The target is the DNA protection during starvation protein from Veillonella.

Target sequence: MKNVAQVNQYLADLSVWNVKLHNLHFNVTGPQFKSIHEYLESIYDEAFDYFDAVAEHVKMQGEFPLVNSVEYAKLAKIGELGQEDVPQHKVIEILLKDFKYMKDQAAAIREAAGEEDNFLLSNMMEDHIEYYVKQIWFIESMLK

Starting minibinder sequence: QFFFFSQKARNARLVRQYKKQMQYLKSEEDKREMERLLQQLLNAESKAERRRTLRAIRRLLYQ

The two are predicted to dock like this:
């Protein structure tokens, strides 16, 4: 695997994002609290499943995935949050930015995996992109 | 609503996504096992069952 650094970046971002999604899940406020609270749960469950699959892919390719919270804090580029209530319209805006960022990370890994004929990783990233694109479309439609 | 993604809908999406990977299995025996695992995934009723099944699918793909 030539782009282990990209994959480790994505693992770091998925891990940090999982915590961020829990922060939003706990702190969202507004009349649609229940709906958005449950949507956020679906997202962090998805993010965990992606983390698990990517880390296992690295391991099954004969390498050690980066699995270290201190290193994740240094590597992750996804924006983090403070300790405060977040009104529901802000949650949706944050999610849109995050889905776009995660999509771009998955797209870069897909490109590199395709160049190496790493079909399993390339196809996995296509599946991640499909999910992110669908969420982006859904959220953008809500905001118009 | 559309914010409430059912476990059934998620299972169906995952089945569709992993079904595309059958082309990389080398034997008819492995393809039959994948079909069994995909049916198990479609019918999964818990997060734990889904994750266990997904790990079995990945194990088959990476053998």
């Amino acid at each position: 695997m030539k782009n282990v650094a990209q994959v480790n970046q994505y693992l770091a971002d998925l891990s940090v994002w999982n915590v961020k999604l829990h922060n939003l899940h706990f702190n969202v406020t507004g009349p649609q609290f229940k709906s958005i609270h449950e949507y956020l749960e679906s997202i962090y469950d998805e993010a965990f499943d992606y983390f698990d699959a990517v880390a296992e892919h690295v391991k099954m390719q004969g390498e050690f995935p980066l699995v270290n919270s201190v290193e994740y804090a240094k590597l992750a580029k996804i924006g983090e949050l403070g300790q405060e209530d977040v009104p529901q319209h802000k949650v949706i805006e944050i999610l849109l930015k995050d889905f776009k960022y995660m999509k771009d990370q998955a797209a870069a890994i897909r490109e590199a995996a395709g160049e190496e004929d790493n079909f399993l990783l390339s196809n996995m990233m296509e599946d991640h992109i499909e999910y992110y694109v669908k969420q982006i479309w859904f959220i953008e439609s809500m905001l118009k | 609503q559309f914010f409430f993604f059912s476990q059934k809908a998620r299972n169906a999406r995952l089945v569709r996504q992993y079904k595309k990977q059958m082309q990389y299995l080398k034997s008819e025996e492995d393809k039959r096992e994948m079909e069994r695992l995909l049916q198990q995934l479609l019918n999964a009723e818990s997060k734990a069952e889904r994750r266990r099944t997904l790990r079995a699918i990945r194990r088959l793909l990476y053998q």

All structures and binding effects described here, however plausible, are computed predictions and have not been measured.

## Design 1: K47→N + R58→E + Y62→T

Modelling suggests that, upon K47→N + R58→E + Y62→T, the starting binder loses much of its affinity. All three positions lie in helix 3. K47 originally pairs with target D45, R58 bridges target D52 and E56, and Y62 hydrogen-bonds to target H57 while resting against M60 and L120. The variant cannot be placed reliably. Glutamate facing an acidic patch is probably repelled, but the changes cannot be judged separately.

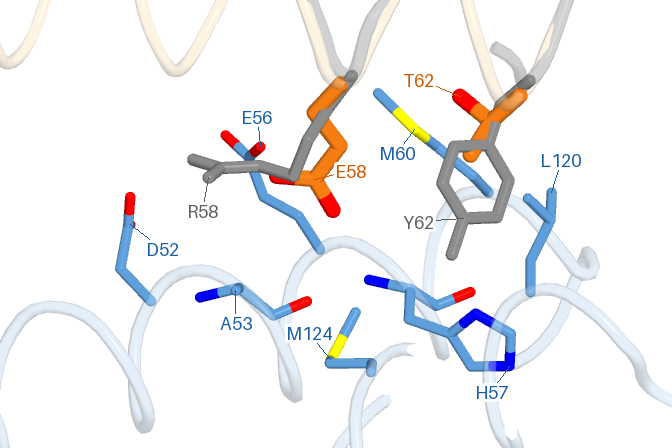
R58→E and Y62→T overlaid on the earlier pose near target D52, E56 and H57, with old side chains gray, new ones orange and target residues blue. The close-ups each come from a single predicted structure, whose polar contacts are dashed; some don't hold up in repeat predictions, and the text doesn't count them.

## Design 2: R58→K

The predicted grip of the R58→K variant on the target loosens sharply. Arginine lies against target A53 and reaches both D52 and E56, whereas lysine yields no dependable binding mode. Since the charge is conserved, the site probably needs arginine's broad guanidinium group to span the carboxylates.

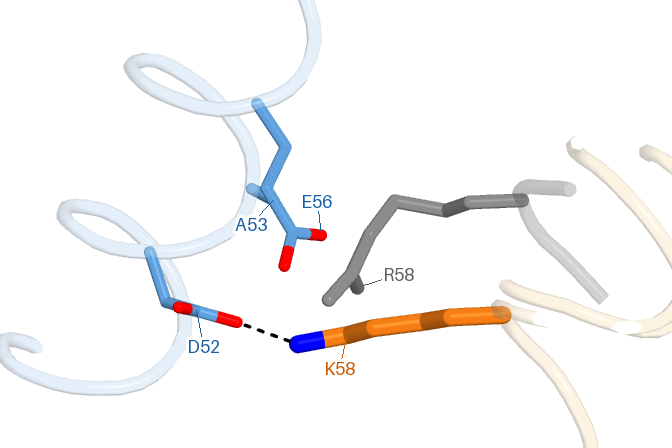
R58→K beside target D52, A53 and E56.

## Design 3: Y24→F

Relative to the starting design, Y24→F weakens the modelled association. In helix 1, Y24 touches target F119 and hydrogen-bonds to N123. Phenylalanine contacts target F119 and L120 but lacks the hydroxyl, and binder Q17 also loses its hydrogen bond to target E130. The added packing apparently fails to compensate.

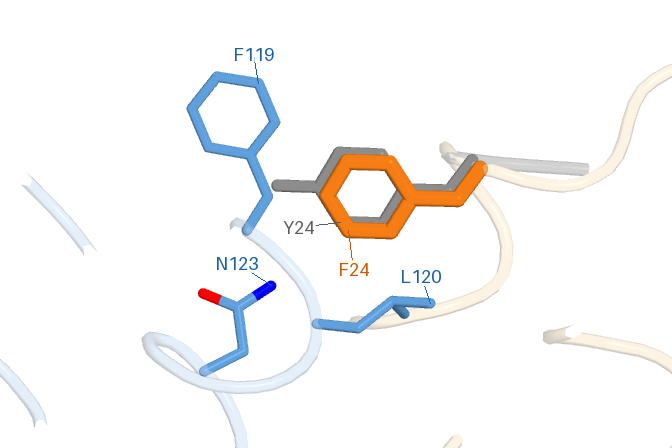
Y24→F with target F119, L120 and N123.

## Design 4: Q23→K

For the Q23→K variant, the computed result is a gain in binding over the starting design. Neither side chain at this helix 1 position touches the target consistently, so contacts do not explain the gain, although extra positive charge may suit the acidic surface. This design becomes the current lead.

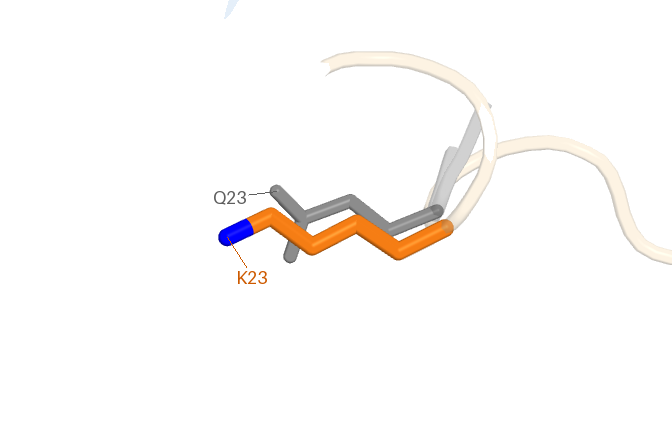
Q23→K, with no target residue near enough to be drawn.

## Design 5: R13→A

Swapped into the current lead, R13→A severely impairs predicted binding. R13, in helix 1, forms a salt bridge with target E46. Alanine has neither the reach nor the charge to replace it, which may be why no convincing complex emerges.

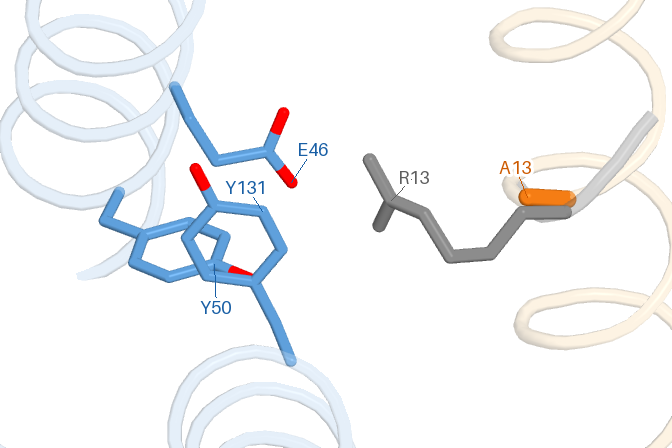
R13→A near target E46, Y50 and Y131.

## Design 6: R59→V

Modelling suggests that, upon R59→V, the binder's affinity falls far below that of the current lead. R59 in helix 3 only grazes target M60. Valine settles against it, but binder R55 loses its salt bridge to target D52. Reduced positive charge and valine's poor helix propensity could both contribute.

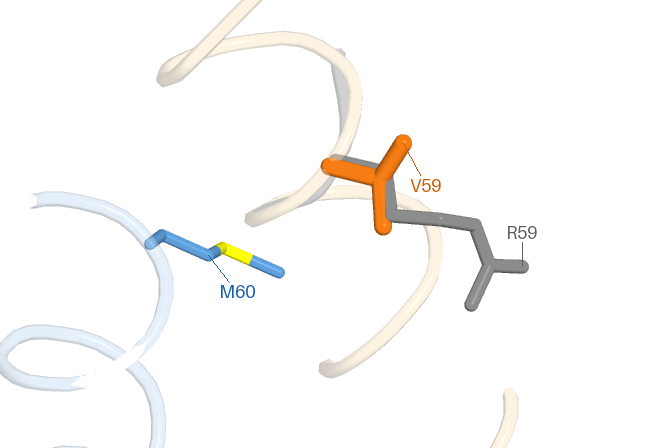
R59→V next to target M60.

## Design 7: F5→L

The modelled grip of the F5→L variant loosens greatly. F5, in the binder's N-terminal loop, lies against target Y39 and S42. Leucine meets target Y131 instead, and the hydrogen bond from binder Q17 to target E130 disappears. An aromatic ring may be what holds this loop beside Y39.

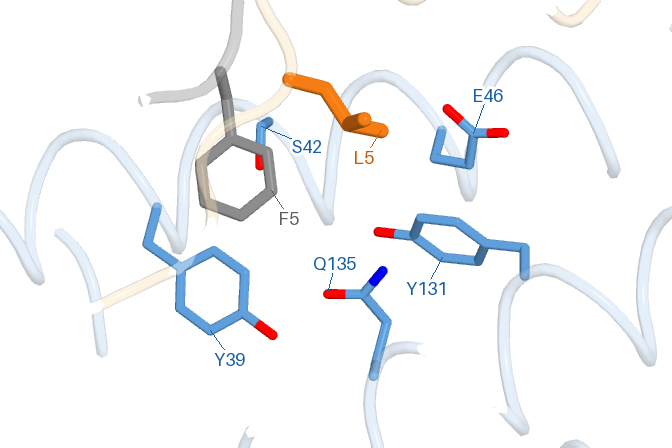
F5→L among target Y39, S42 and Y131.

## Design 8: F3→W + F5→I + R58→H

Relative to the current lead, F3→W + F5→I + R58→H greatly weakens the predicted association. Beforehand, loop residue F3 brushes target Y39 and M142, F5 contacts Y39 and S42, and R58 bridges D52 and E56. Afterwards, the binder's placement is uncertain. Short, mostly neutral histidine seems a poor substitute for arginine, though the loop changes may share responsibility.

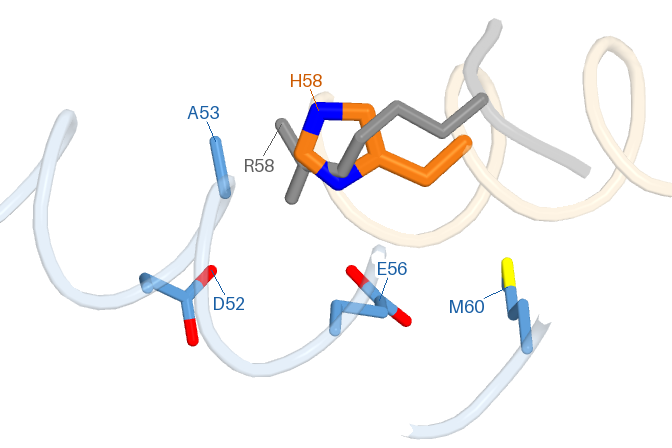
R58→H near target D52, A53 and E56.

## Design 9: R13→K

When binding is computed for R13→K, the result is a large loss against the current lead. Lysine preserves the salt bridge to target E46, while binder Q17 loses its hydrogen bond to target E130. The contacts explain the size of this loss poorly, but arginine's shape appears to matter as well as its charge.

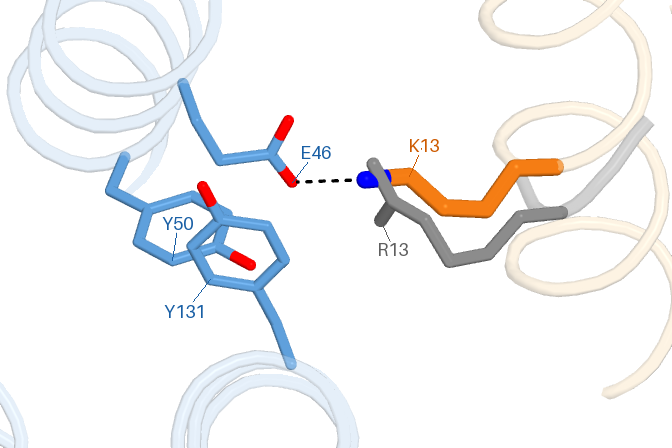
R13→K with target E46, Y50 and Y131.

## Design 10: Q21→N

Introduced into the current lead, Q21→N boosts predicted binding. The shorter helix 1 amide keeps the hydrogen bond to target N123 and moves its packing from N123 to L120. Binder K20 gains a salt bridge to target E126, and binder R51 now leans on target D49. In exchange, binder Y24 loses its bond to N123, and binder K47 its packing against target D45. The shorter side chain may let the helices seat more favorably, and the change is carried forward.

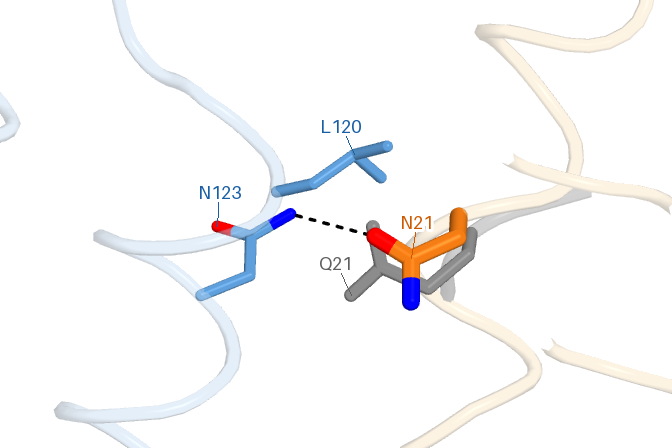
Q21→N beside target L120 and N123.

## Design 11: M22→R + L25→V + L54→M

Modelling suggests that, upon M22→R + L25→V + L54→M, the binder gains affinity. Positions 22, in helix 1, and 25, in the following loop, make no lasting target contact before or after. In helix 3, flexible M54 reaches target D49, which leucine did not. A salt bridge to D49 forms from binder R10 as that from R50 is lost, while binder Y24 and K47 add packing against target L120 and D45, respectively. No single change can be credited, and all three enter the current lead.

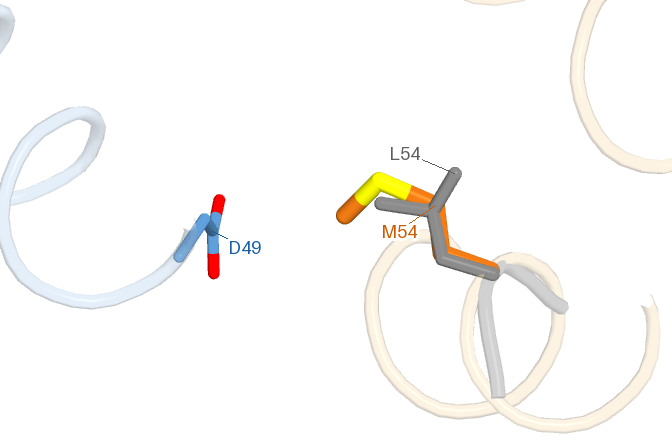
L54→M next to target D49.

## Design 12: R13→I

The predicted grip of the R13→I variant loosens drastically. Nonpolar isoleucine gives up the salt bridge to target E46 and finds no stable partner. Binder F5 also leaves target Y39 and S42, and binder R51 stops packing against target D49, suggesting that R13 helps position the wider interface.

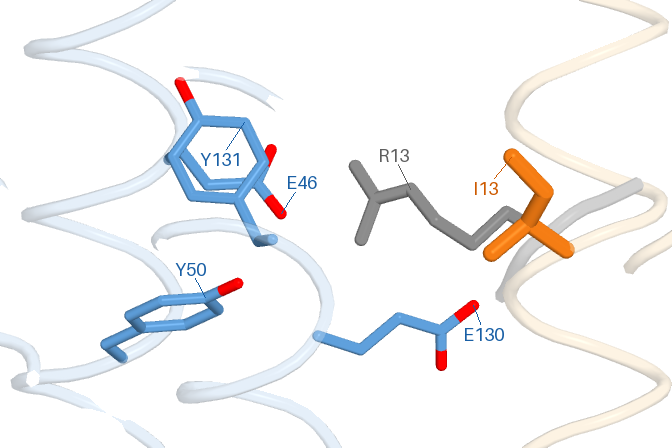
R13→I near target E46, Y50, E130 and Y131.

## Design 13: F5→W + Y24→I + K47→G

Relative to the current lead, F5→W + Y24→I + K47→G strongly weakens the computed association. Tryptophan keeps target Y39 and S42 but not E38, isoleucine retains target F119 and L120, and glycine abandons the salt bridge to target D45. Elsewhere, binder K20 releases target E126 and R51 loses its packing on D49, while binder K23 reaches target F119 and R50 pairs with D49. Glycine may also destabilize helix 3, but its effect is not isolated.

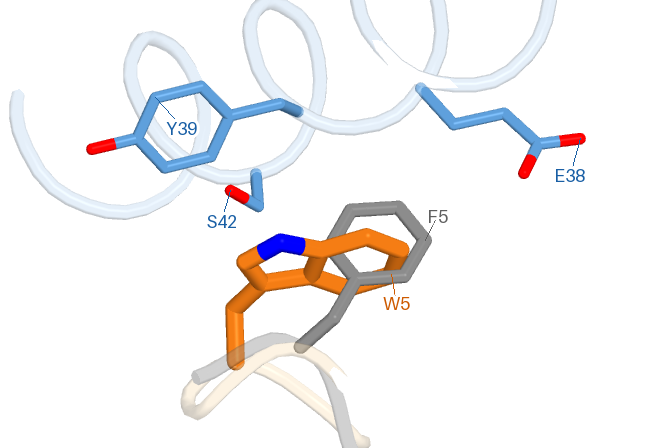
F5→W with target E38, Y39 and S42.

## Design 14: R58→F

For R58→F, the predicted result is a large loss of binding relative to the current lead. The ring contacts target A53, E56, H57 and M124, but the salt bridges to D52 and E56 vanish and the binder shifts. Hydrophobic bulk seems unable to replace charge pairing here.

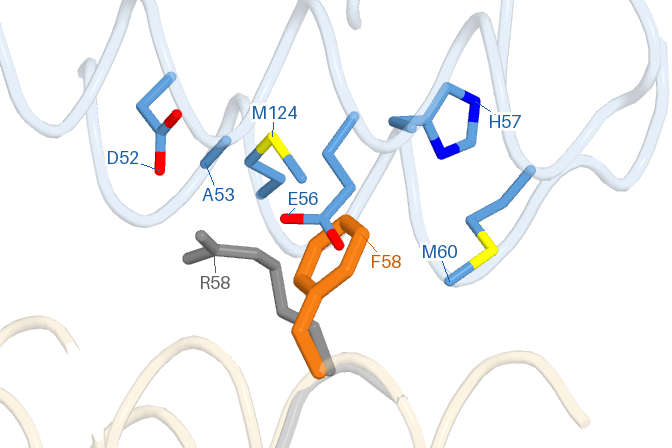
R58→F among target D52, A53, E56, H57 and M124.

## Design 15: Y62→K

Placed in the current lead, Y62→K impairs modelled binding. Lysine still touches target M60 but forfeits the hydrogen bond to H57 and the packing against H57 and L120. A new salt bridge from binder R59 to target E56 may soften the loss, yet this largely nonpolar patch appears to prefer tyrosine.

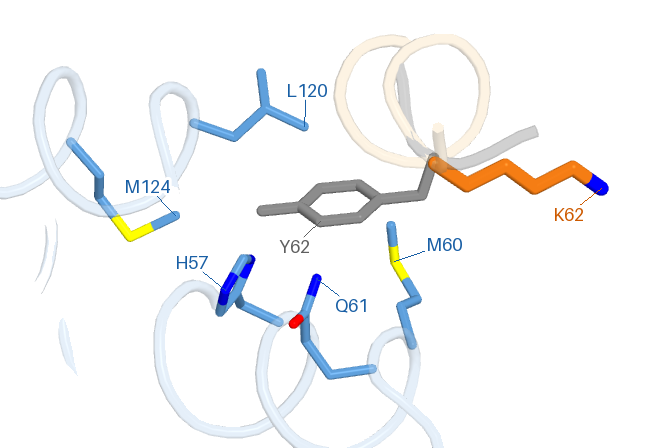
Y62→K beside target H57, M60 and L120.

## Design 16: F4→G + F5→L + Y62→F

Modelling suggests that, upon F4→G + F5→L + Y62→F, affinity drops steeply. The changes remove the F4 ring from target F138, the F5 ring from target E38, Y39 and S42, and the Y62 hydroxyl from beside target H57. No trustworthy arrangement remains. F5→L is damaging alone in an earlier lead, but each change's share here is unknown.

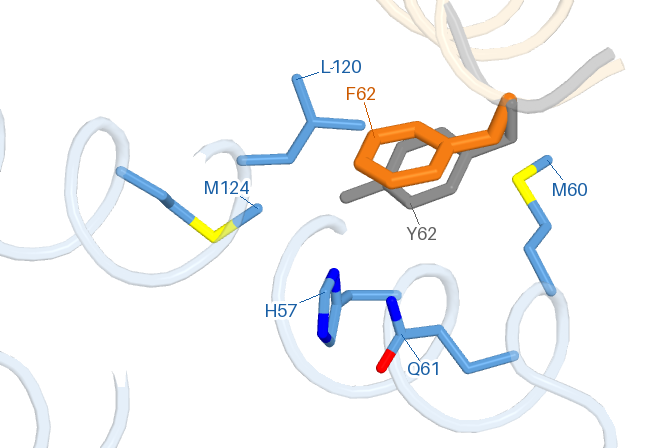
Y62→F overlaid on the earlier pose near target H57, M60 and L120.

## Design 17: R51→D

The computed grip of the R51→D variant becomes far looser. In helix 3, R51 rests on target F48 and pairs with D49. Aspartate puts a negative charge beside that carboxylate, probably repelling it. Binder K47 also loses its salt bridge to target D45, while binder M54 and F5 part from target D49 and S42, respectively.

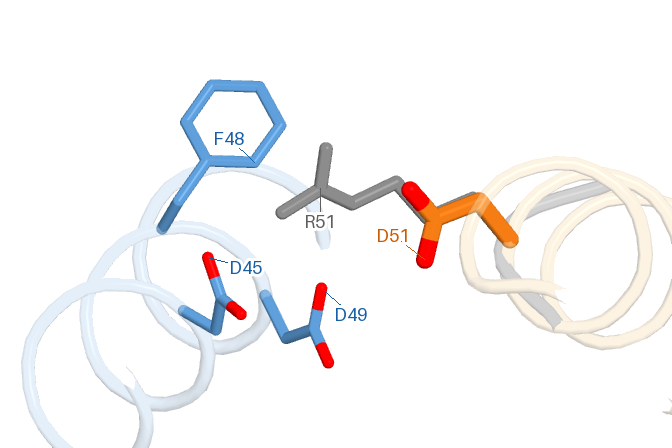
R51→D near target D45, F48 and D49.

## Design 18: R10→H + K47→H + Y62→M

Relative to the current lead, R10→H + K47→H + Y62→M greatly weakens the predicted association. R10 in helix 1 normally pairs with target E46 and D49, K47 pairs with target D45, and Y62 hydrogen-bonds to target H57. The variant has no well-defined position. Histidine is unlikely to sustain those salt bridges and methionine lacks the hydroxyl, though their separate costs are unresolved.

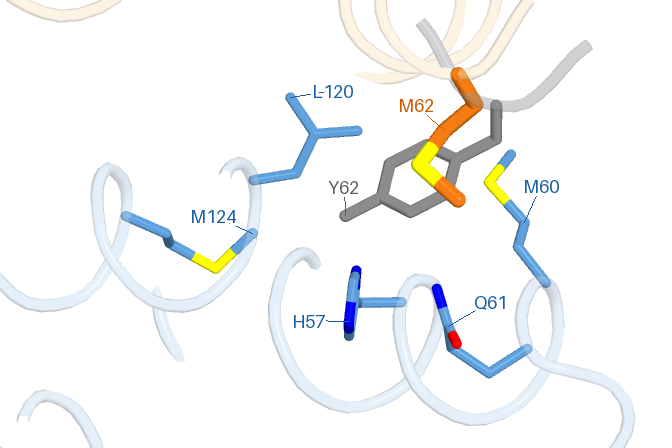
Y62→M with target H57, M60 and L120.

## The resulting binder

The best design overall is design 11, carrying Q21→N + M22→R + Q23→K + L25→V + L54→M. It is predicted to bind far better than the starting design, through a confidently modelled interface.

Final sequence: QFFFFSQKARNARLVRQYKKNRKYVKSEEDKREMERLLQQLLNAESKAERRRTMRAIRRLLYQ

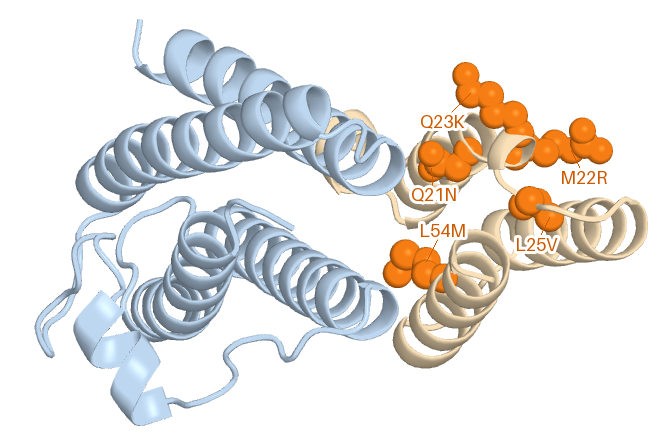
The final complex, with the target pale blue, the binder pale orange and side chains that differ from the start as orange spheres.

The predictions favor a binder that meets this target's acidic helices with long, positively charged side chains. Binder R10, R13, K47, R51, R55 and R58 cover target D45, E46, D49, D52 and E56, while binder R16, Q17 and K20 engage target E126, D127 and E130. Positions 13 and 58 favor arginine specifically, even over lysine.

Around these charges, the models favor phenylalanine at binder position 5 against target Y39, with F4 alongside on target F138, and tyrosine at 24 and 62 against target F119, L120, H57 and M60. A short amide at binder position 21 suits target N123, and lysine at 23 helps without steady contact. The predictions disfavor acidic residues facing the target's carboxylates, replacement of the aromatic anchors, and hydrophobic substitutes for arginine, even at a position as peripheral as 59.